Interviewer: What is the starting design, and how does it sit on its target?

Designer: It is a 63-residue minibinder against a putative plasmid recombination enzyme from Streptococcus. All structures and outcomes here are computed predictions, judged at the interface, rather than measurements.

Interviewer: The target sequence is MSYVVARRAKYKSGQLTAIYNHNERIFKNHSNKEIDVEKSHLNYELTNRDQAQNYHKQIKEHINENRLSTRGVRKDAILCNEWIITSDKTFFNSLDEKQTREFFETAKDYFAEKYGDANIAYARVHLDESTPHMHLGIVPMKNGK

The starting binder is MSKLKFKEVTEDGVLEVEDEDGKIKAFYYKKGDKIEIKVPATKEGFKEAAKILLEIADYLESR

Predicted structure:
């Protein structure tokens, strides 16, 4: 029986460009040897973000536009909580492309309902590794006022 | 979904997550910050998994 698996990573400002370059496959020379560059065109984005925009710039602008506090953002603050959501290979092998997209969209939509749709910075699905997974980036904002 | 109960397993940083009836629904592994959700691979199961995931996230943020 297949289970849902999730992992969380927390990123500060200085990490966001590297995460953007990795998640969006900006460079083809990958340290992760499981990436099959021939399949990277199958990867897709579930948000309406401008996919050419670097995550760092996107998230910084979002925070600056939506801050409710007069205090400055600390330089060591966590600016993005990334969830990596997946399951096992057996589960995904039982799904077609539409069903796979629906799985990841369902997860993204639940996070968007909880944290605010505008605070979902990216929802990038990778199909170019051994098992499908989604990188779901959430800007940690209090009170979505 | 009702309240989940979080039970810390001794010293190794693993939380067992149970529903109000005591059925194990998930494990959280502090090493690697990993969540494993025990639901069947069905459409209904994935909706439940997403809710459990969010409740675990809330629990972790409250600590």
């Amino acid at each position: 029986m297949s289970y849902v698996v999730a992992r969380r990573a927390k990123y500060k400002s200085g990490q966001l460009t590297a995460i953007y370059n990795h998640n969006e496959r900006i460079f083809k020379n990958h340290s992760n040897k499981e990436i099959d560059v021939e399949k990277s065109h199958l990867n897709y984005e579930l948000t309406n973000r401008d996919q050419a925009q670097n995550y760092h710039k996107q998230i910084k602008e979002h925070i600056n536009e939506n801050r409710l506090s007069t205090r400055g953002v600390r330089k060591d603050a966590i600016l993005c909580n990334e969830w990596i959501i997946t399951s096992d290979k057996t589960f995904f092998n039982s799904l077609d492309e539409k069903q796979t997209r629906e799985f990841f969209e369902t997860a993204k939509d639940y996070f968007a309902e909880k944290y605010g749709d505008a605070n979902i910075a990216y929802a990038r699905v990778h199909l170019d590794e051994s098992t499908p997974h989604m990188h779901l980036g959430i800007v940690p904002m209090k009170n979505g006022k | 979904m009702s309240k989940l109960k979080f039970k810390e397993v001794t010293e190794d940083g693993v939380l067992e997550v149970e529903d109000e009836d005591g059925k194990i629904k998930a494990f959280y592994y502090k090493k690697g910050d990993k969540i494993e959700i025990k639901v069947p691979a069905t459409k209904e199961g994935f909706k439940e998994a997403a809710k459990i995931l969010l409740e675990i996230a809330d629990y972790l943020e409250s600590r």

Where do they meet?

Designer: The binder's fourth strand pairs with a target strand, Ile35 and Ile37 making backbone hydrogen bonds to target Ala6 and Val4. The binder's helix lies against a largely hydrophobic target surface that includes Trp83, Phe103, Tyr110 and Phe111. Binder Asp33 and Asp58 form salt bridges with target Arg8 and Lys114.

Interviewer: The first mutant combines Val39 to Met and Phe46 to Ala. What do those residues touch?

Designer: Loop residue Val39 grazes target Ser2 and Val4, and helix residue Phe46 rests on target Phe103. The mutant underperforms the start in silico, with no reliable docking. Losing the aromatic ring may matter, but the pair cannot separate the two effects.

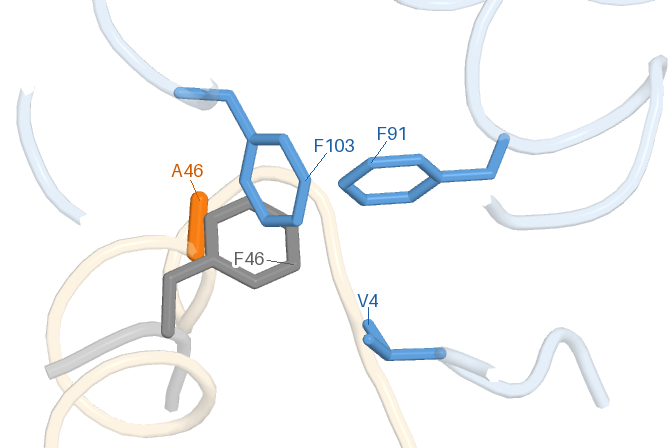
Phe46 to Ala near target Val4, Phe91 and Phe103, with the old side chain gray, the new one orange and target residues blue. Only one of the repeated predictions is pictured each time, with dashes for its possible hydrogen bonds; only those that persist from model to model count as bonds in the text.

Interviewer: What about Leu54 to Asn?

Designer: Leu54 lies against target Tyr110 and Phe111. This mutant underperforms in silico and has no dependable pose. Asparagine is probably too short and polar to cover those rings.

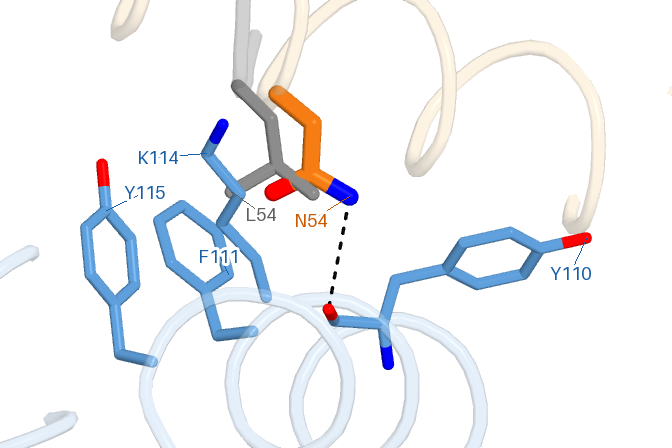
Leu54 to Asn beside target Tyr110, Phe111, Lys114 and Tyr115.

Interviewer: And Ala41 to Pro with Leu53 to Glu?

Designer: Ala41, in the loop, contacts target Phe91, while Leu53 nestles among target Ala6, Trp83, Ile85 and Phe111. In silico, the pair underperforms. Its placement is uncertain; burying a charge in that greasy pocket is a likely cost, though proline could also strain the loop.

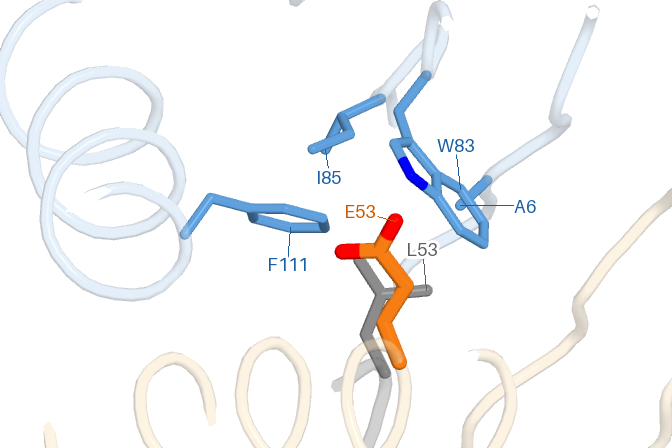
Leu53 to Glu, overlaid on the earlier pose, with target Ala6, Trp83, Ile85 and Phe111.

Interviewer: How does Ile37 to Gln with Pro40 to Thr fare?

Designer: Ile37 pairs with the backbone of target Val4, and Pro40 brushes target Ser2. The mutant underperforms in silico, without a settled pose. Glutamine may support the strand less well than branched isoleucine, or the loop may miss proline's stiffness.

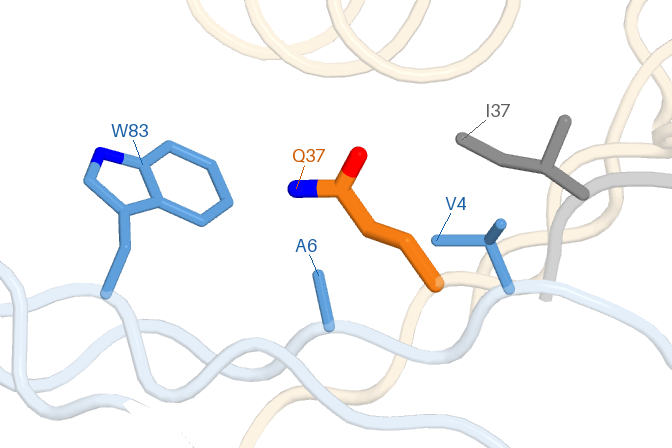
Ile37 to Gln, overlaid on the earlier pose, with target Val4, Ala6 and Trp83.

Interviewer: Suppose Pro40 to Asn accompanies Phe46 to Ala.

Designer: That replaces the light touch on target Ser2 and the ring against target Phe103. The result is level with the start in silico. The binder shifts: Asn40 meets target Met1 and Tyr3, and Ala46 meets target Phe91 and Phe103. Binder Ile35 now pairs with target Arg8, while Asp33 loses its salt bridge. Rearrangement seems to compensate for the missing ring.

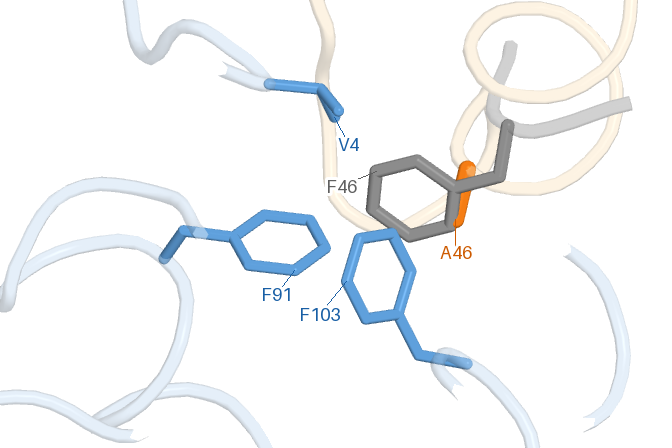
Phe46 to Ala with target Val4, Phe91 and Phe103.

Interviewer: What happens with Tyr28 to Glu and Lys34 to Glu?

Designer: Tyr28, on the third strand, skims target Arg8; Lys34 lies over target Val5 and Arg7. In silico performance is essentially unchanged. Glu28 has no lasting contact, and Glu34 only grazes target Arg8. The pose again slides, with Ile35 pairing to that arginine and Asp33 letting go. Acids might seem suited to target arginines, but neither new one forms a salt bridge.

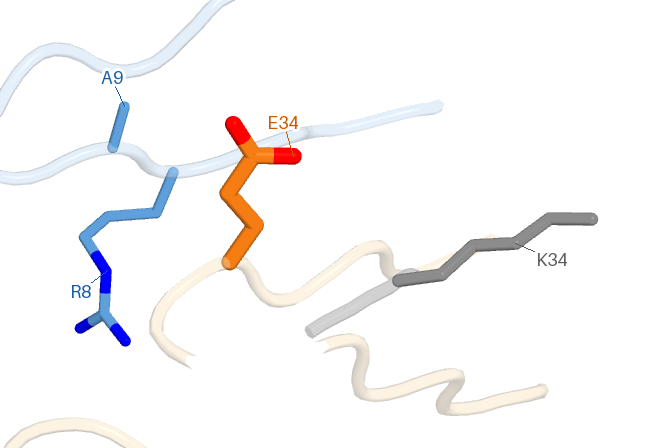
Lys34 to Glu near target Arg8 and Ala9, with the old binder overlaid on the new pose.

Interviewer: And Leu53 to Gln?

Designer: Leucine occupies the pocket lined by target Ala6, Trp83, Ile85 and Phe111. With glutamine, the design underperforms in silico and docks unreliably. This mutation stands alone, so even an uncharged polar group appears unwelcome there.

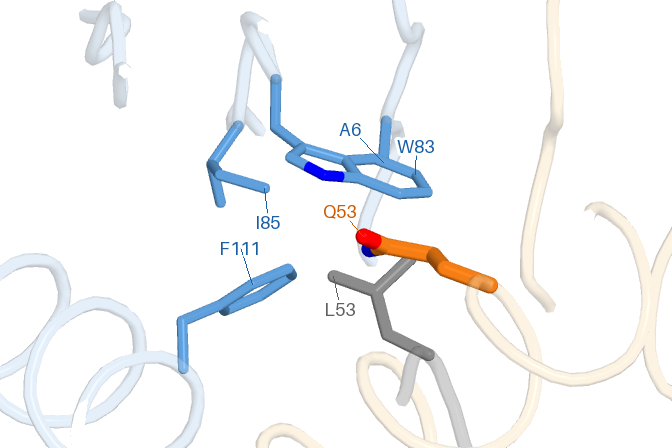
Leu53 to Gln among target Ala6, Trp83, Ile85 and Phe111.

Interviewer: What do Lys47 to Arg and Ala57 to Ser do?

Designer: Both are on the helix, Lys47 just reaching target Thr106 and Tyr110, and Ala57 touching target Trp83. The mutant ties with the start in silico. Arg47 makes fuller contact with the same residues, Ser57 keeps the tryptophan and hydrogen-bonds to target Tyr115, and binder Glu61 gains a salt bridge to target Arg8. These polar gains may only repay the cost of displacing water.

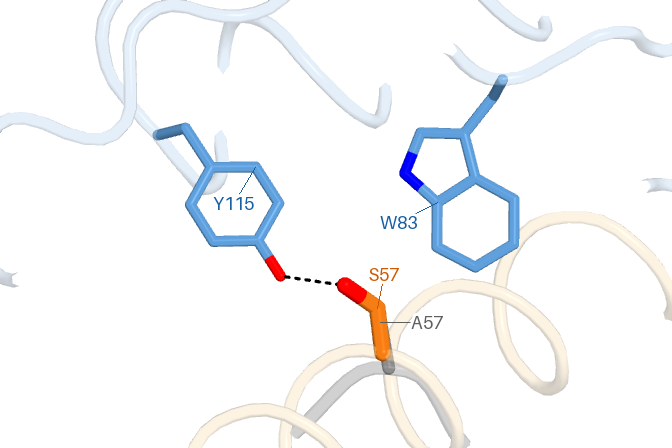
Ala57 to Ser beside target Trp83 and Tyr115.

Interviewer: How about Lys38 to Met with Leu54 to Gln?

Designer: Lys38 leans on target Tyr3, and Leu54 on target Tyr110 and Phe111. The pair makes little difference in silico. Met38 keeps the tyrosine, while Gln54 keeps both rings and reaches target Lys114. Glutamine's extra length may preserve packing that asparagine cannot, although Met38 could be compensating.

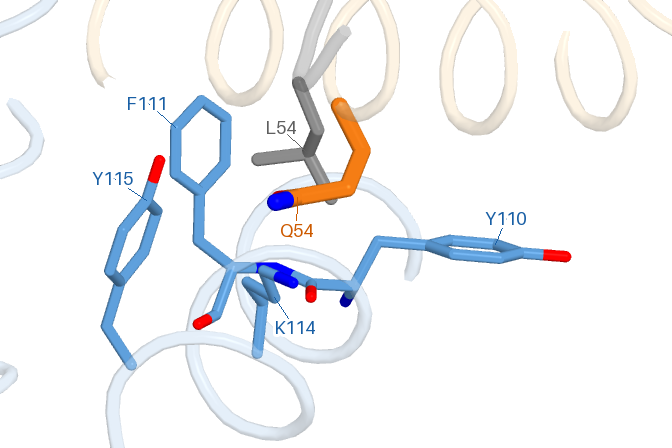
Leu54 to Gln with target Tyr110, Phe111, Lys114 and Tyr115.

Interviewer: Take Glu36 to Asp with Ile37 to Trp.

Designer: Glu36 contacts target Tyr3, next to Ile37's backbone bond with target Val4. This mutant underperforms by a wide margin in silico, and no trustworthy pose emerges. Aspartate is a poor strand former and tryptophan is very bulky, so either could upset the pairing.

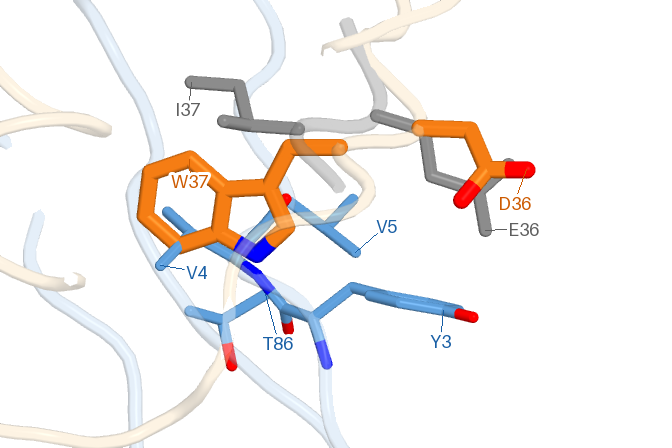
Ile37 to Trp and Glu36 to Asp, overlaid on the earlier pose, with target Tyr3, Val4, Val5 and Thr86.

Interviewer: And Ile37 to Phe with Leu53 to Pro?

Designer: These change the strand opposite target Val4 and the helix residue in the pocket by target Trp83. The combination underperforms in silico, its docking unresolved. Proline tends to break helices, which could be enough whatever phenylalanine does.

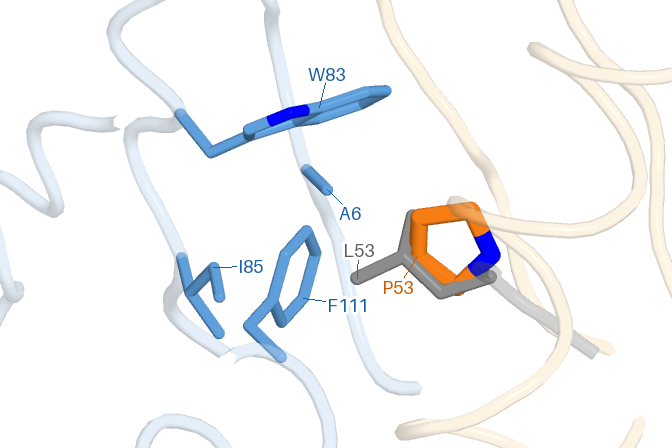
Leu53 to Pro, overlaid on the earlier pose, with target Ala6, Trp83, Ile85 and Phe111.

Interviewer: What if Ile37 to Phe comes with Glu36 to Trp?

Designer: The original residues meet target Val4 and Tyr3, respectively. Their replacement underperforms in silico, with no convincing placement. Adjacent large rings may crowd the paired strands, though neither is tested alone.

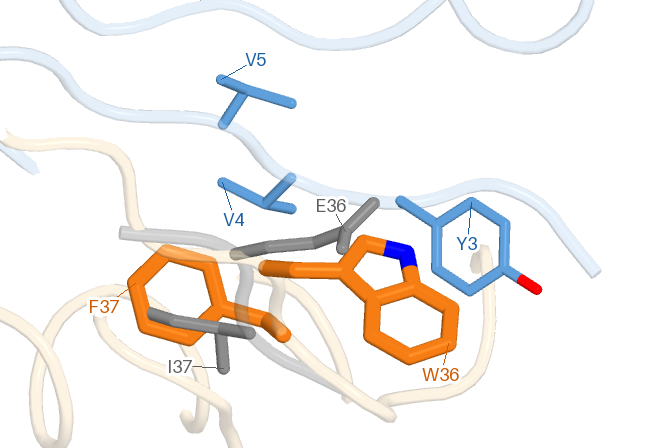
Ile37 to Phe and Glu36 to Trp near target Tyr3, Val4 and Val5.

Interviewer: What of Asp33 to Ala with Leu54 to Asn?

Designer: Asp33 holds target Arg8 by backbone pairing and a salt bridge; Leu54 covers target Tyr110 and Phe111. In silico, this mutant underperforms, and its pose is uncertain. Asn54 does that by itself, so we learn little about Asp33.

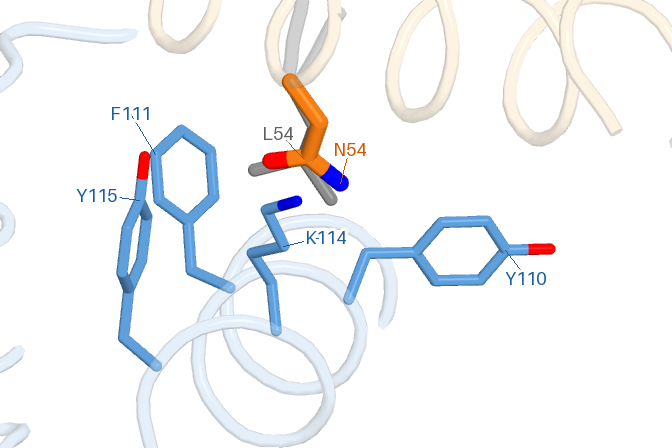
Leu54 to Asn, overlaid on the earlier pose, with target Tyr110, Phe111, Lys114 and Tyr115.

Interviewer: And Val39 to Met alone?

Designer: Valine makes only glancing contact with target Ser2 and Val4. The mutant outperforms the start in silico and becomes the best design so far. Met39 forms a backbone hydrogen bond with target Ser2 and reaches target Val4, Phe91 and Phe103, while binder Phe46 picks up target Leu95. The longer, flexible side chain probably fills hydrophobic space that valine cannot reach. This also implicates Phe46 to Ala in the first mutant's decline.

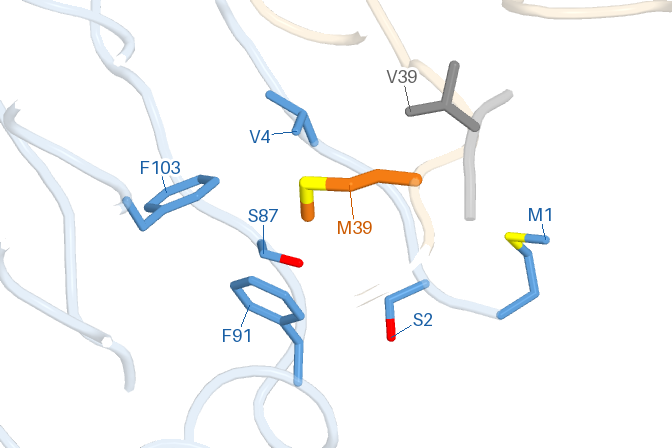
Val39 to Met with target Met1, Ser2, Val4, Ser87, Phe91 and Phe103.

Interviewer: On that background, what about Gly32 to Glu and Ala50 to Phe?

Designer: Loop residue Gly32 brushes target Arg7, and helix residue Ala50 touches target Tyr110. Together the mutations greatly outperform the best design so far in silico, and both are kept. Phe50 sits among target Val4, Phe103, Thr106, Ala107 and Tyr110, whereas Glu32 has no stable contact. Binder Phe46 gives up target Phe91 and Leu95, and Leu53 loses target Ile85. The ring plausibly fills a hollow, but no mutant isolates its contribution.

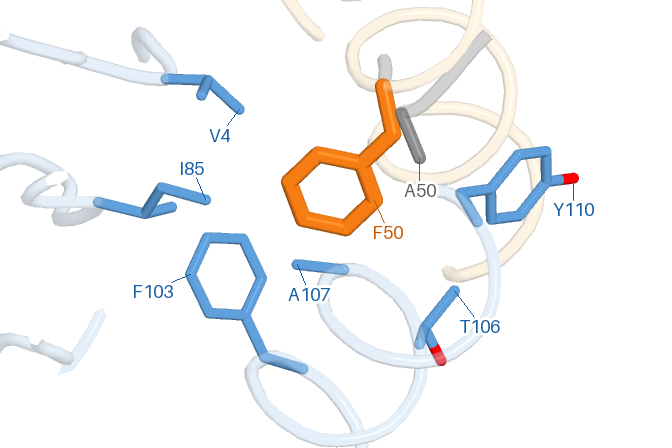
Ala50 to Phe among target Val4, Ile85, Phe103, Thr106, Ala107 and Tyr110.

Interviewer: How does Lys47 to Ser compare?

Designer: Lys47 now rests against target Tyr110. Serine matches the best design so far in silico and is not carried forward. It retains that contact, though binder Lys43 loses a salt bridge to target Glu102. Side-chain length seems unimportant at position 47.

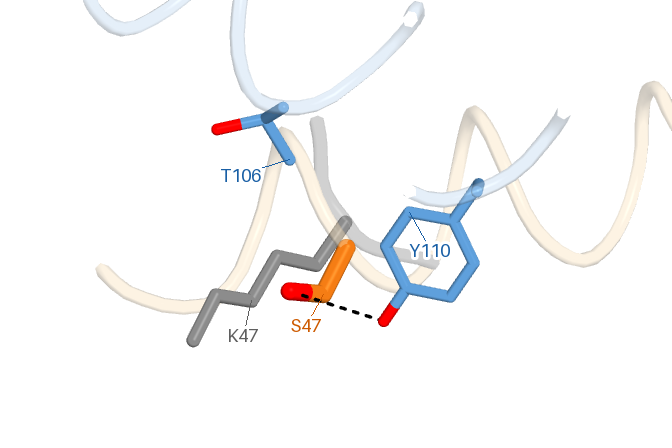
Lys47 to Ser near target Thr106 and Tyr110.

Interviewer: And Lys43 to Leu?

Designer: Lys43 is the loop residue bridging to target Glu102. Performance holds steady in silico, so lysine stays. Leu43 merely grazes the glutamate, suggesting that the salt bridge adds little, perhaps because water competes for it.

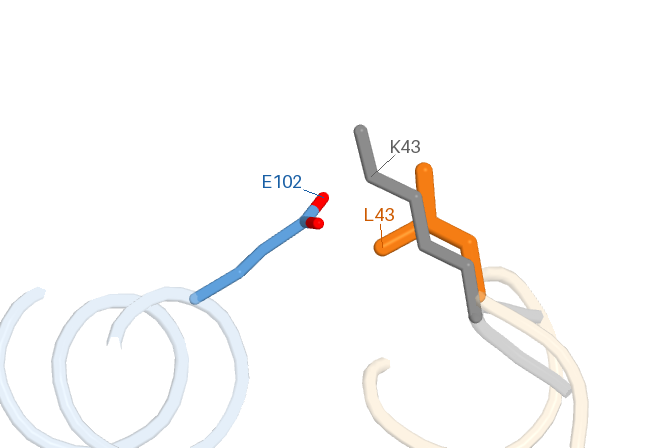
Lys43 to Leu beside target Glu102.

Interviewer: What comes of Ile37 to Val with Ala41 to Gly?

Designer: Ile37 pairs with target Val4, and Ala41 touches target Phe91. In silico the mutant outperforms the best design so far and takes its place. Val37 preserves the backbone bond, while Gly41 has no persistent contact. Binder Phe27 and Glu36 gain contact with target Tyr3, and Lys43 loses its salt bridge. A smaller branched residue or a looser loop may let the strand settle, but the credit cannot be divided.

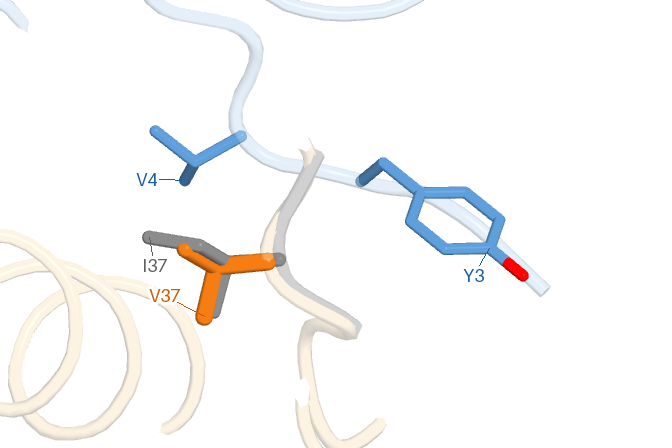
Ile37 to Val near target Tyr3 and Val4.

Interviewer: And Val37 to Asn with Leu60 to Ala?

Designer: Val37 bonds to the backbone of target Val4, and Leu60, late in the helix, contacts target Arg8. The pair underperforms in silico and is dropped. Asn37 keeps the bond, but Ala60 scarcely reaches the arginine. Binder Phe27 and Glu36 lose target Tyr3, and Glu61 trades target Tyr115 for a salt bridge to target Arg8. Lost packing probably outweighs that gain.

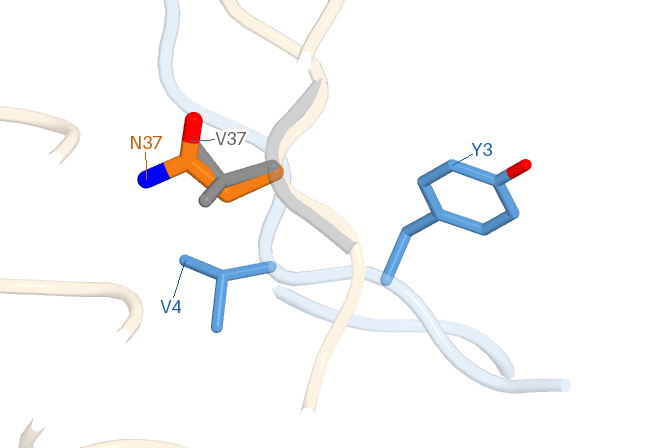
Val37 to Asn near target Tyr3 and Val4.

Interviewer: Which design is best overall?

Designer: The one carrying Gly32 to Glu, Ile37 to Val, Val39 to Met, Ala41 to Gly and Ala50 to Phe. It far outperforms the start in silico, with a confidently predicted interface.

Its sequence is MSKLKFKEVTEDGVLEVEDEDGKIKAFYYKKEDKIEVKMPGTKEGFKEAFKILLEIADYLESR

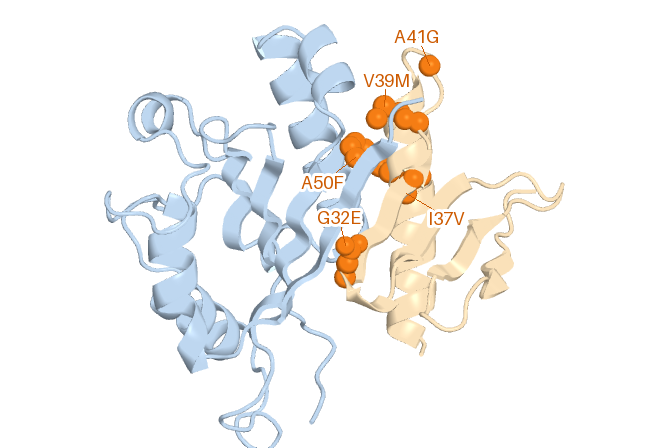
The final complex, with the target pale blue, the binder pale orange and side chains that differ from the start as orange spheres.

Interviewer: So what does this target want from a binder?

Designer: The predictions favor a strand that pairs with target Ser2, Val4 and Ala6 through binder positions 39, 37 and 35. At 37 they favor a compact, branched hydrophobic residue; every mutant with an aromatic or polar residue there underperforms, though always alongside another mutation. Methionine at 39 suits the patch around target Val4 and Phe91, the clearest gain from a single mutation.

On the helix, they favor phenylalanine at 50, between target Phe103 and Tyr110, with Phe46 beside it. Position 53 needs a hydrophobic side chain such as leucine against target Ala6 and Phe111. Position 54 needs enough reach to cover target Tyr110 and Phe111, with leucine suitable and glutamine apparently tolerated. Positions 43 and 47 are forgiving, and added salt bridges show no clear benefit. The choices to avoid are polar residues or proline at 53, asparagine at 54, and bulky rings in the middle of the pairing strand.